Side-chain swaps in a nanobody against phage tail assembly chaperone G

The target is phage tail assembly chaperone G from Staphylococcaceae: MSKSITLTNQNGEQKRYHRNNIKGRQAKKGVRLSLRISALSQSTRPEDIEKVEDYLDQAEEFIVKDLYGNQFTMDEFLDGIDGNNYLEFLMLQLTGSDEDAGKGL

The starting binder is a 115-residue nanobody: EVQLVESGGGLVQTGDSLRLSCAASGSLHNVLNSAWFRQAPGKQRELVARVGLMDLTSYADFAKVRFTISRDTAKQTVYLQMSSLRPEDTAVYYCAVFTLDGDYWGQGTQVTVSS

The predicted pose of the binder on its target:
Amino acid sequence: MSKSITLTNQNGEQKRYHRNNIKGRQAKKGVRLSLRISALSQSTRPEDIEKVEDYLDQAEEFIVKDLYGNQFTMDEFLDGIDGNNYLEFLMLQLTGSDEDAGKGL
Amino acid sequence: EVQLVESGGGLVQTGDSLRLSCAASGSLHNVLNSAWFRQAPGKQRELVARVGLMDLTSYADFAKVRFTISRDTAKQTVYLQMSSLRPEDTAVYYCAVFTLDGDYWGQGTQVTVSS
């Protein structure tokens, strides 16, 4: 499930992108980001809320640049995903779920 | 406008159990965490328990052994299972949900534990 992404462009057209195989270093960064976002999301302190925003920005950049190799721009990514599912979508991409890998034999 | 509604409060005796529920009246999005707070007369509101991303939970010291937070995201409902209740647990219990777009609070449900 998390090995591809479907983005909707400004014309309402959907395009599906597949991410390349990534090395262990990149997978480790995705897990680290997801853990930090999860831990900080349990805080109500103003400084931790600002840190959550910074880590969300880092997660977005990691997804576009490292996971998908700039197959789409940051604007295409942010404007192409459903804002109501933004957080869930980000977290699934960061964990690198293998559900799709088990399907394509 | 989304509202949180608590239920399950009431008058019980020392040693009893109660299960509190908190349901949202509409759709909530981008939830960071959901929590139970309580406020006894003349005291400050205090955290009881919360559950966040990846089902990560945390508890106040007084709640660690006796209370369990859980949720059913499909029903948009958060629960607080309270066991071995004591008179000191007497308070109004509030549900809260914290999202990227804002925070939501319920009106509270009274829990009274008699000797």

Numbering is sequential along each chain, without antibody conventions. All structures are computed, and each swap's effect is inferred from those predictions rather than measured.

In the starting model, the nanobody's CDR2 lays Leu53 and Met54 against a target helix bearing Leu35, Ile37, Ser38 and Ser41, with Met54 also reaching target Met91. Binder Asn33, Arg50 and Leu56 form hydrogen bonds at the helix's end, around Ser41 and Gln42. In CDR1, Asn30 bonds to the target backbone at Gly83, Tyr86 and Leu87. In CDR3, Phe98 meets target Thr44 and Leu100 meets target Leu56 and Tyr86. Each mutant is compared with the parent, the best design so far, and all swaps are in the nanobody.

Q: What do p.Leu53Asp and p.Leu56Tyr do in CDR2?

A: The mutant ranks far lower, and the parent stays. Leu53 rests on target Ile37, Ser38 and Ser41, and binder Leu56 on Ser38. The mutant has no reliable pose, but burying a charge beside Ile37 is a plausible cost.

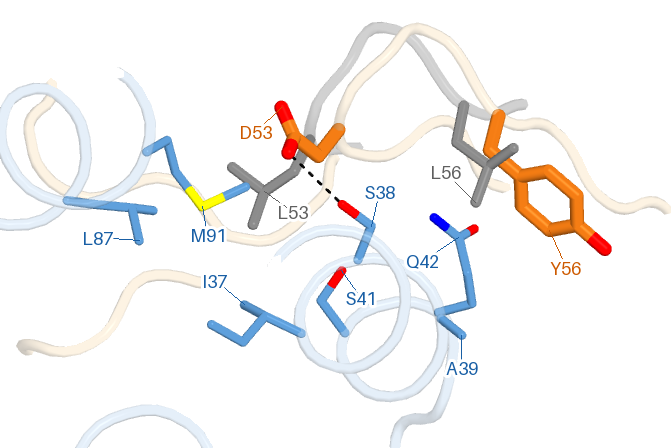
p.Leu53Asp and p.Leu56Tyr near target Ile37, Ser38 and Gln42, with old side chains gray, new ones orange and target residues blue. In every panel, a dashed line is a polar contact in that particular model; a bond that most other predictions lack is treated as absent in the text.

Q: How do p.Asn33Asp, p.Leu53Ala and p.Phe98Pro fare together?

A: They are predicted to bind far worse, with no dependable placement. Aspartate lacks the amide donor that Asn33 may use on the backbone of target Ser41. Alanine offers Ile37 less surface, and proline removes the ring beside Thr44. Any of these could contribute.

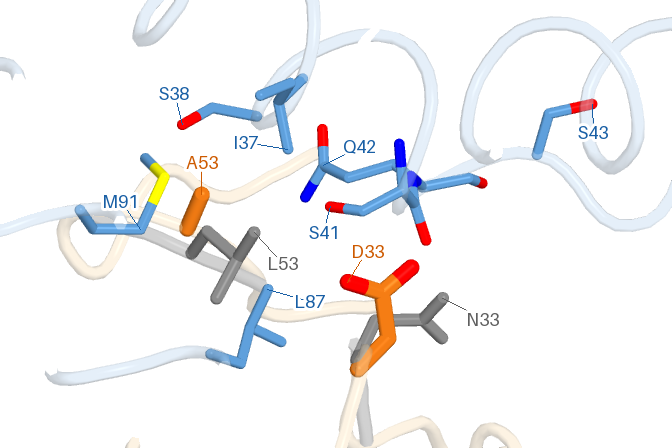
p.Leu53Ala and p.Asn33Asp, overlaid on the parent's pose, near target Ile37, Ser41 and Gln42.

Q: What about p.Met54Leu with p.Leu56Ile?

A: The predicted effect is about neutral, so neither is kept. Leu54 retains methionine's contacts with target Leu35, Ser38 and Met91 and adds Ser34, while Leu53 gains a backbone hydrogen bond to Ser38. Ile56 keeps the backbone bond to Gln42 but leaves Ser38. These similar hydrophobic side chains may simply trade gains for losses.

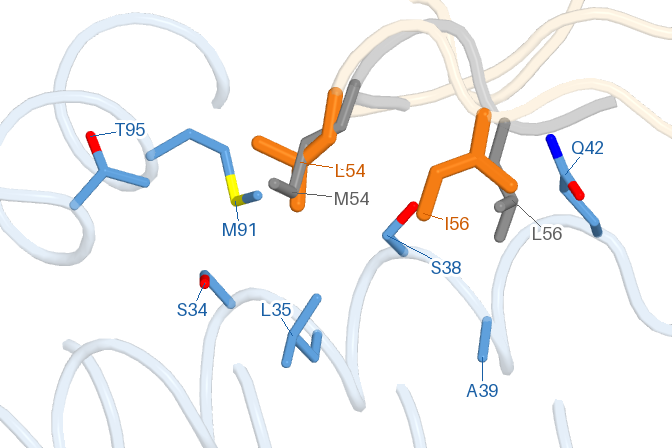
p.Met54Leu and p.Leu56Ile beside target Ser34, Leu35, Ser38, Gln42 and Met91.

Q: In CDR1, what follows from p.His29Leu and p.Leu32Phe?

A: The predicted effect is strongly negative. In the parent, His29 touches target Asn84 and Leu32 touches Ser41, both polar partners. Leucine cannot hydrogen-bond through its side chain and phenylalanine may crowd Ser41, though the pose is too uncertain to confirm either explanation.

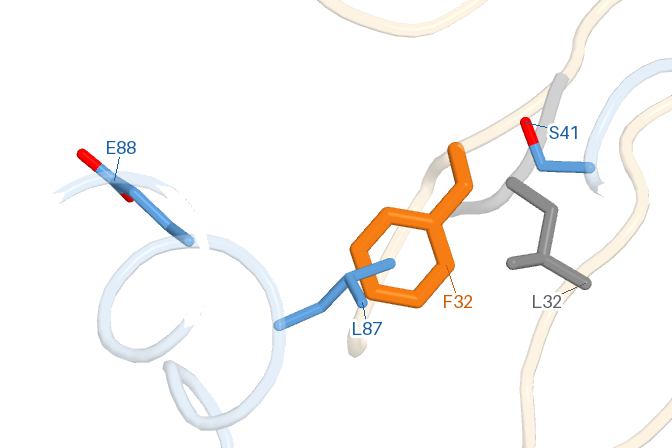
p.Leu32Phe, overlaid on the parent's pose, near target Ser41 and Leu87.

Q: How does a mutant with p.Asn30Gln, p.Leu32Met and p.Leu100Ser compare?

A: It ranks far lower and has no credible pose. Glutamine's extra carbon could push the amide out of register with the target backbone at Gly83, Tyr86 and Leu87. Serine also removes the greasy surface that Leu100 offers target Leu56 and Tyr86. Met32's share is unknown.

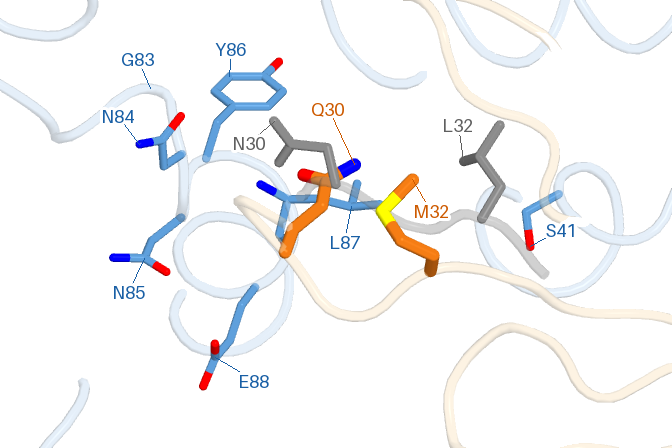
p.Asn30Gln and p.Leu32Met, overlaid on the parent's pose, near target Ser41, Gly83, Tyr86 and Leu87.

Q: What happens with p.His29Ser, p.Val51Tyr and p.Leu100Tyr?

A: Binding is predicted to be far worse, and the placement is unreliable. Serine may be too short to reach target Asn84. Bulky tyrosines replace Val51, which only grazes Gln42, and Leu100, which leans on Tyr86; either might not fit.

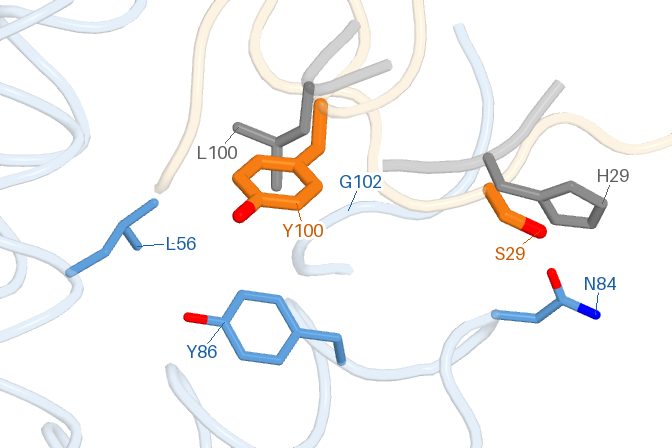
p.Leu100Tyr and p.His29Ser near target Leu56, Asn84 and Tyr86.

Q: What do p.Leu32Arg and p.Ser58Thr bring?

A: The mutant ranks higher and becomes the parent. Arg32 keeps leucine's contact with target Ser41 and adds a hydrogen bond to its backbone. Carbonyls at a helix's end are often free to accept such bonds, which may suit arginine. Thr58 bonds to Gln42, which serine only brushed, so credit cannot be divided. Elsewhere, Leu53 gains target Met91, Met54 loses Ser38, and framework Arg71 and Gln76 meet the target's terminal Leu105.

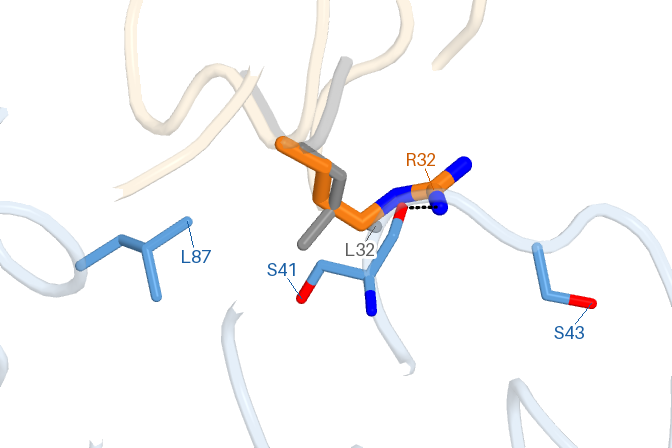
p.Leu32Arg beside target Ser41, Ser43 and Leu87.

Q: What is the effect of p.Leu53Phe with p.Asp55Phe?

A: The predicted effect is negative, and both are dropped. Phe53 keeps target Ser38, Leu87 and Met91 but exchanges Ile37 for Ser41. Neighboring Met54 loses Ser34 and Met91, and Leu28 loses target Leu105. Position 55 makes no lasting contact before or after, so a poorly fitting ring at 53 is the likelier cause, though it is not isolated.

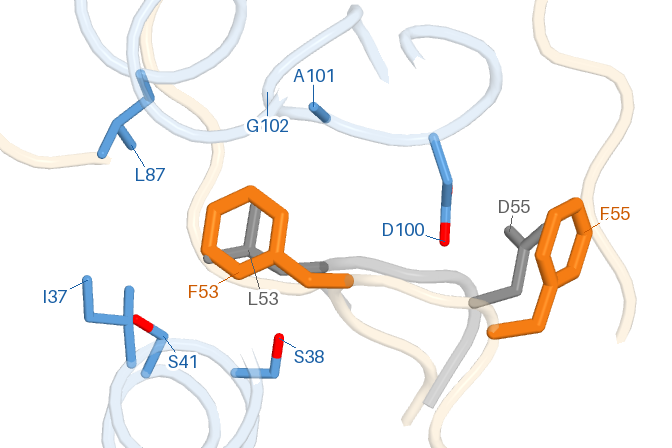
p.Leu53Phe and p.Asp55Phe with target Ile37, Ser38, Ser41 and Leu87.

Q: And p.Leu28Tyr, p.Leu53Phe and p.Leu100Met?

A: This mutant ranks far lower, without a trustworthy pose. It alters Leu28 against target Leu105, Leu53 against Ile37 and Met91, and Leu100 against Tyr86 and Leu87. The replacements remain largely hydrophobic, which suggests that shape matters too.

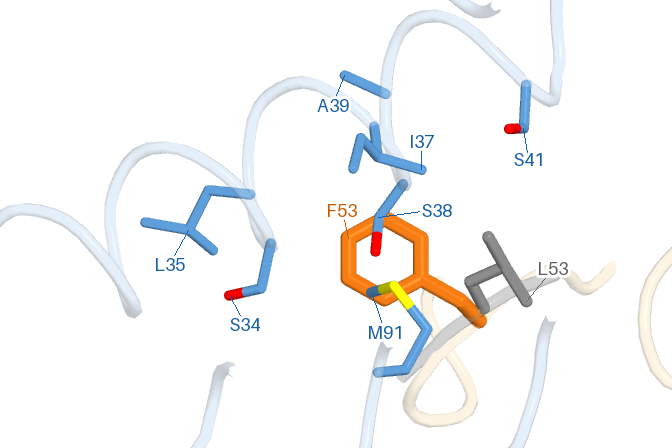
p.Leu53Phe, overlaid on the parent's pose, near target Ile37, Ser38 and Met91.

Q: Where do p.His29Ser, p.Arg32Leu and p.Asn33Ser leave the design?

A: It is predicted to bind far worse, and no clear arrangement emerges. The swaps replace both residues that bond to the backbone of target Ser41, and shorten the one touching Asn84. The starting design accommodates Leu32, so the serines probably add to the loss.

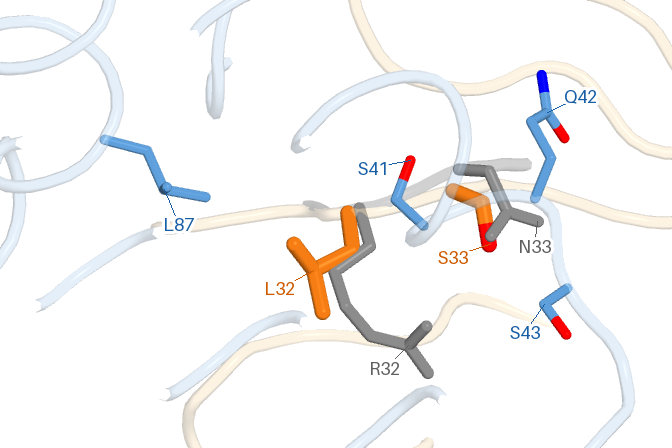
p.Arg32Leu and p.Asn33Ser near target Ser41, Gln42 and Ser43.

Q: How does p.Met54Leu fare alongside p.Phe98His?

A: The pair is predicted to bind better and is carried forward. Leu54 adds target Ser38 to Ser34, Leu35 and Met91. His98 just brushes Thr44, whereas the parent's Phe98 has no steady contact. Arg32 gains a bond to the backbone of Ser43, and Leu53's backbone bonds to Ser38. In exchange, Asn33 and Thr58 lose interactions with Gln42, and binder Leu56 leaves Ser38. Leu54 was earlier part of a neutral pair, so the gain may depend on His98 or the changed parent.

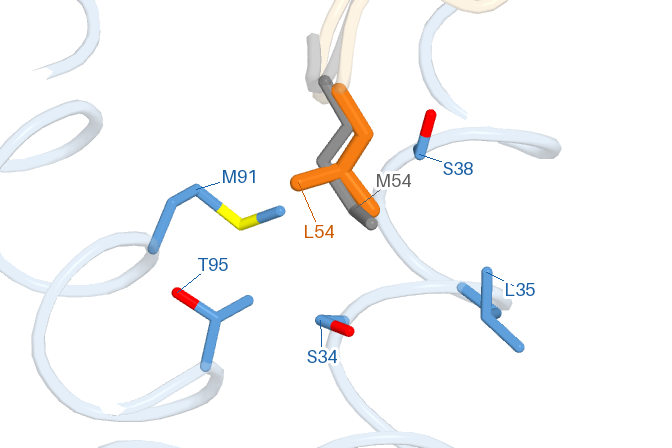
p.Met54Leu beside target Ser34, Leu35, Ser38 and Met91.

Q: What comes of p.Leu53Tyr and p.Thr58Tyr?

A: The predicted effect is strongly negative, leaving the pose in doubt. Leu53 nestles among target Ile37, Ser38, Leu87 and Met91, where a ring with a hydroxyl may be too large and too polar. Thr58 scarcely touches Gln42, but tyrosine there could also interfere.

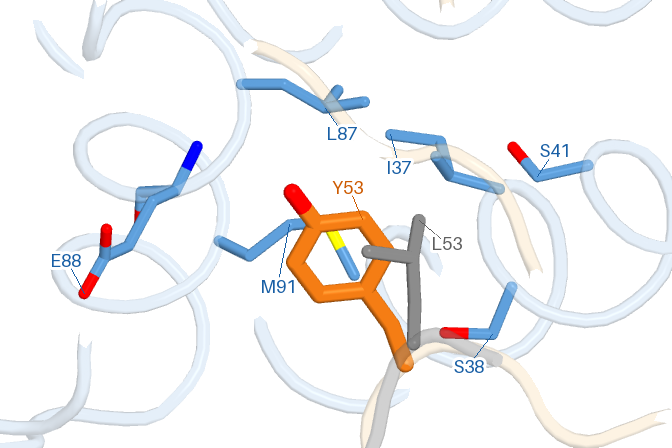
p.Leu53Tyr among target Ile37, Ser38, Leu87 and Met91.

Q: How do p.His29Tyr, p.Arg50Tyr and p.Leu53Phe rank?

A: Far lower, with no convincing pose. Larger or stiffer rings replace His29 at target Asn84, Arg50 at Gln42 and Leu53 at Ile37. Crowding is plausible, and Phe53 has already appeared in lower-ranking mutants.

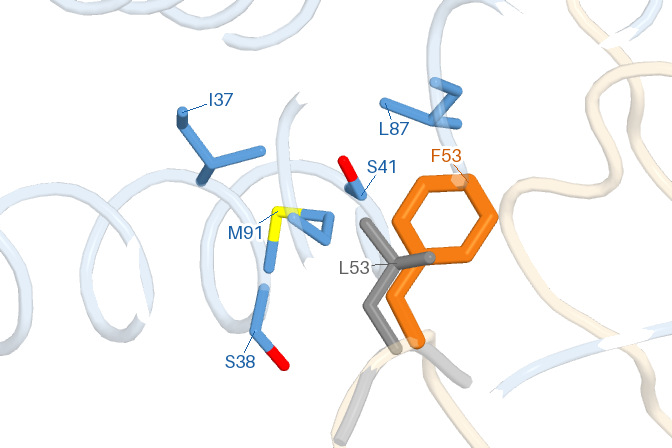
p.Leu53Phe, overlaid on the parent's pose, near target Ile37, Leu87 and Met91.

Q: What do p.Leu28Pro, p.Leu53Arg and p.Leu54Met do?

A: The mutant is predicted to bind far worse and cannot be placed reliably. Arginine would bring charge into the hydrophobic patch at target Ile37, Leu87 and Met91. Proline may reshape CDR1 where Leu28 touches Leu105. Met54, present in earlier parents, is the least likely culprit.

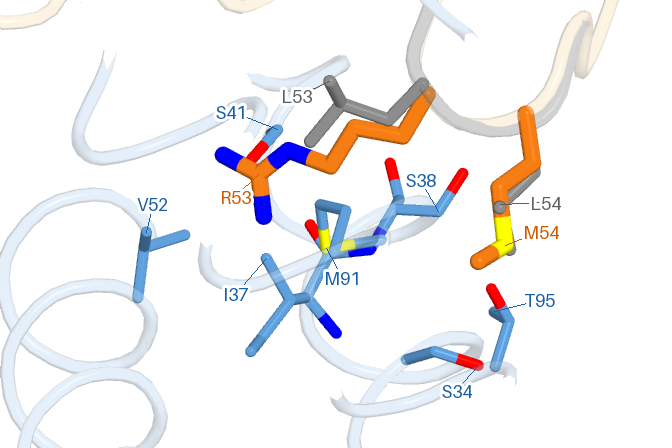
p.Leu53Arg and p.Leu54Met, overlaid on the parent's pose, near target Ser34, Ile37 and Met91.

Q: What about p.Arg50Ile, p.Thr58Ser and p.Gly102Arg?

A: The mutant ranks higher and replaces the parent. Ile50 still rests on target Gln42 but gives up arginine's hydrogen bond, and Asn33 regains contact with Gln42. Ser58, like threonine, only skims that residue. Binder position 102 has no steady contact either way, and framework Thr73 loses target Lys103 and Gly104. The contacts do not explain the gain.

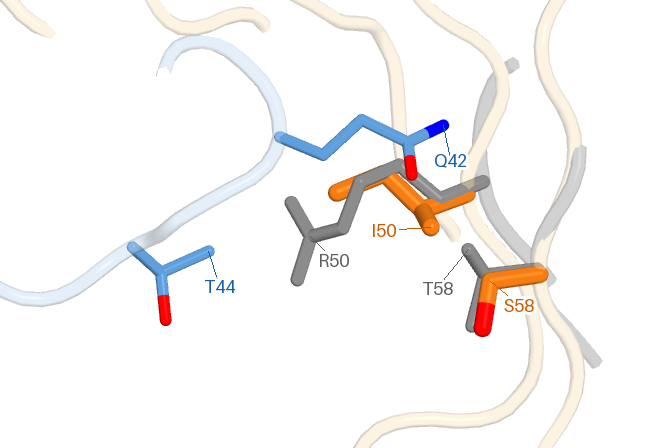
p.Arg50Ile and p.Thr58Ser near target Gln42 and Thr44.

Q: What results from p.Asn33Asp, p.Leu56Asn and p.Thr57Asp?

A: The predicted effect is strongly negative, with no well-defined pose. Asp33 again removes an amide donor near target Ser41. Asn56 replaces a nonpolar contact with Gln42, and Asp57 adds negative charge at its fringe. The helix end's carbonyls may disfavor nearby acids.

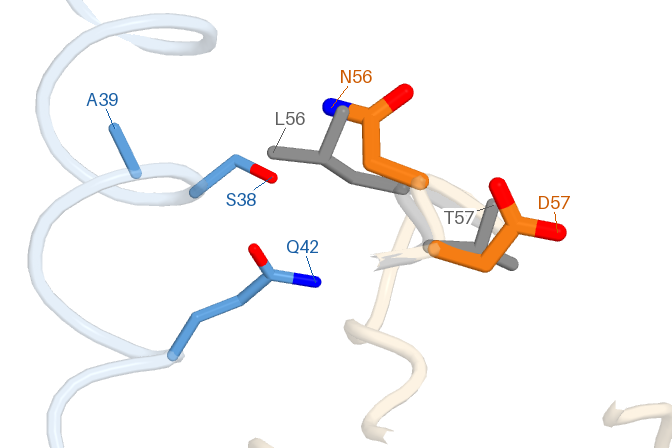
p.Leu56Asn and p.Thr57Asp, overlaid on the parent's pose, near target Ser38, Ala39 and Gln42.

The best design carries p.Leu32Arg, p.Arg50Ile, p.Met54Leu, p.Phe98His and p.Gly102Arg, with position 58 back to serine. It ranks far higher than the start, though its predicted interface is only moderately confident.

Its sequence is: EVQLVESGGGLVQTGDSLRLSCAASGSLHNVRNSAWFRQAPGKQRELVAIVGLLDLTSYADFAKVRFTISRDTAKQTVYLQMSSLRPEDTAVYYCAVHTLDRDYWGQGTQVTVSS

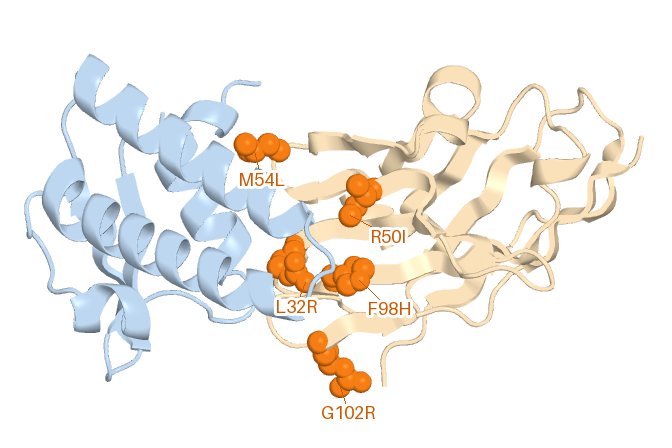
The final complex, with the target pale blue, the binder pale orange and side chains that differ from the start as orange spheres.

Against this target, the predictions favor compact aliphatic side chains on the helical surface: binder Leu53 against Ile37, Leu87 and Met91, Leu54 against Ser34, Ser38 and Met91, and Leu100 against target Leu56, Tyr86 and Leu87. They favor hydrogen-bond donors facing exposed target backbone, with Asn30 at Gly83, Tyr86 and Leu87, Arg32 at Ser41 and Ser43, and Asn33 at Ser41. Binder Ile50 and Leu56 supply nonpolar contact with Gln42, while His29 and His98 meet polar Asn84 and Thr44.

The predictions disfavor rings, charges or alanine at binder position 53, aspartate or serine at 33, and the replacements tried at 29, 30 and 100. Because every mutant combines swaps, these preferences are inferences from patterns, with the most repeated support for keeping Leu53.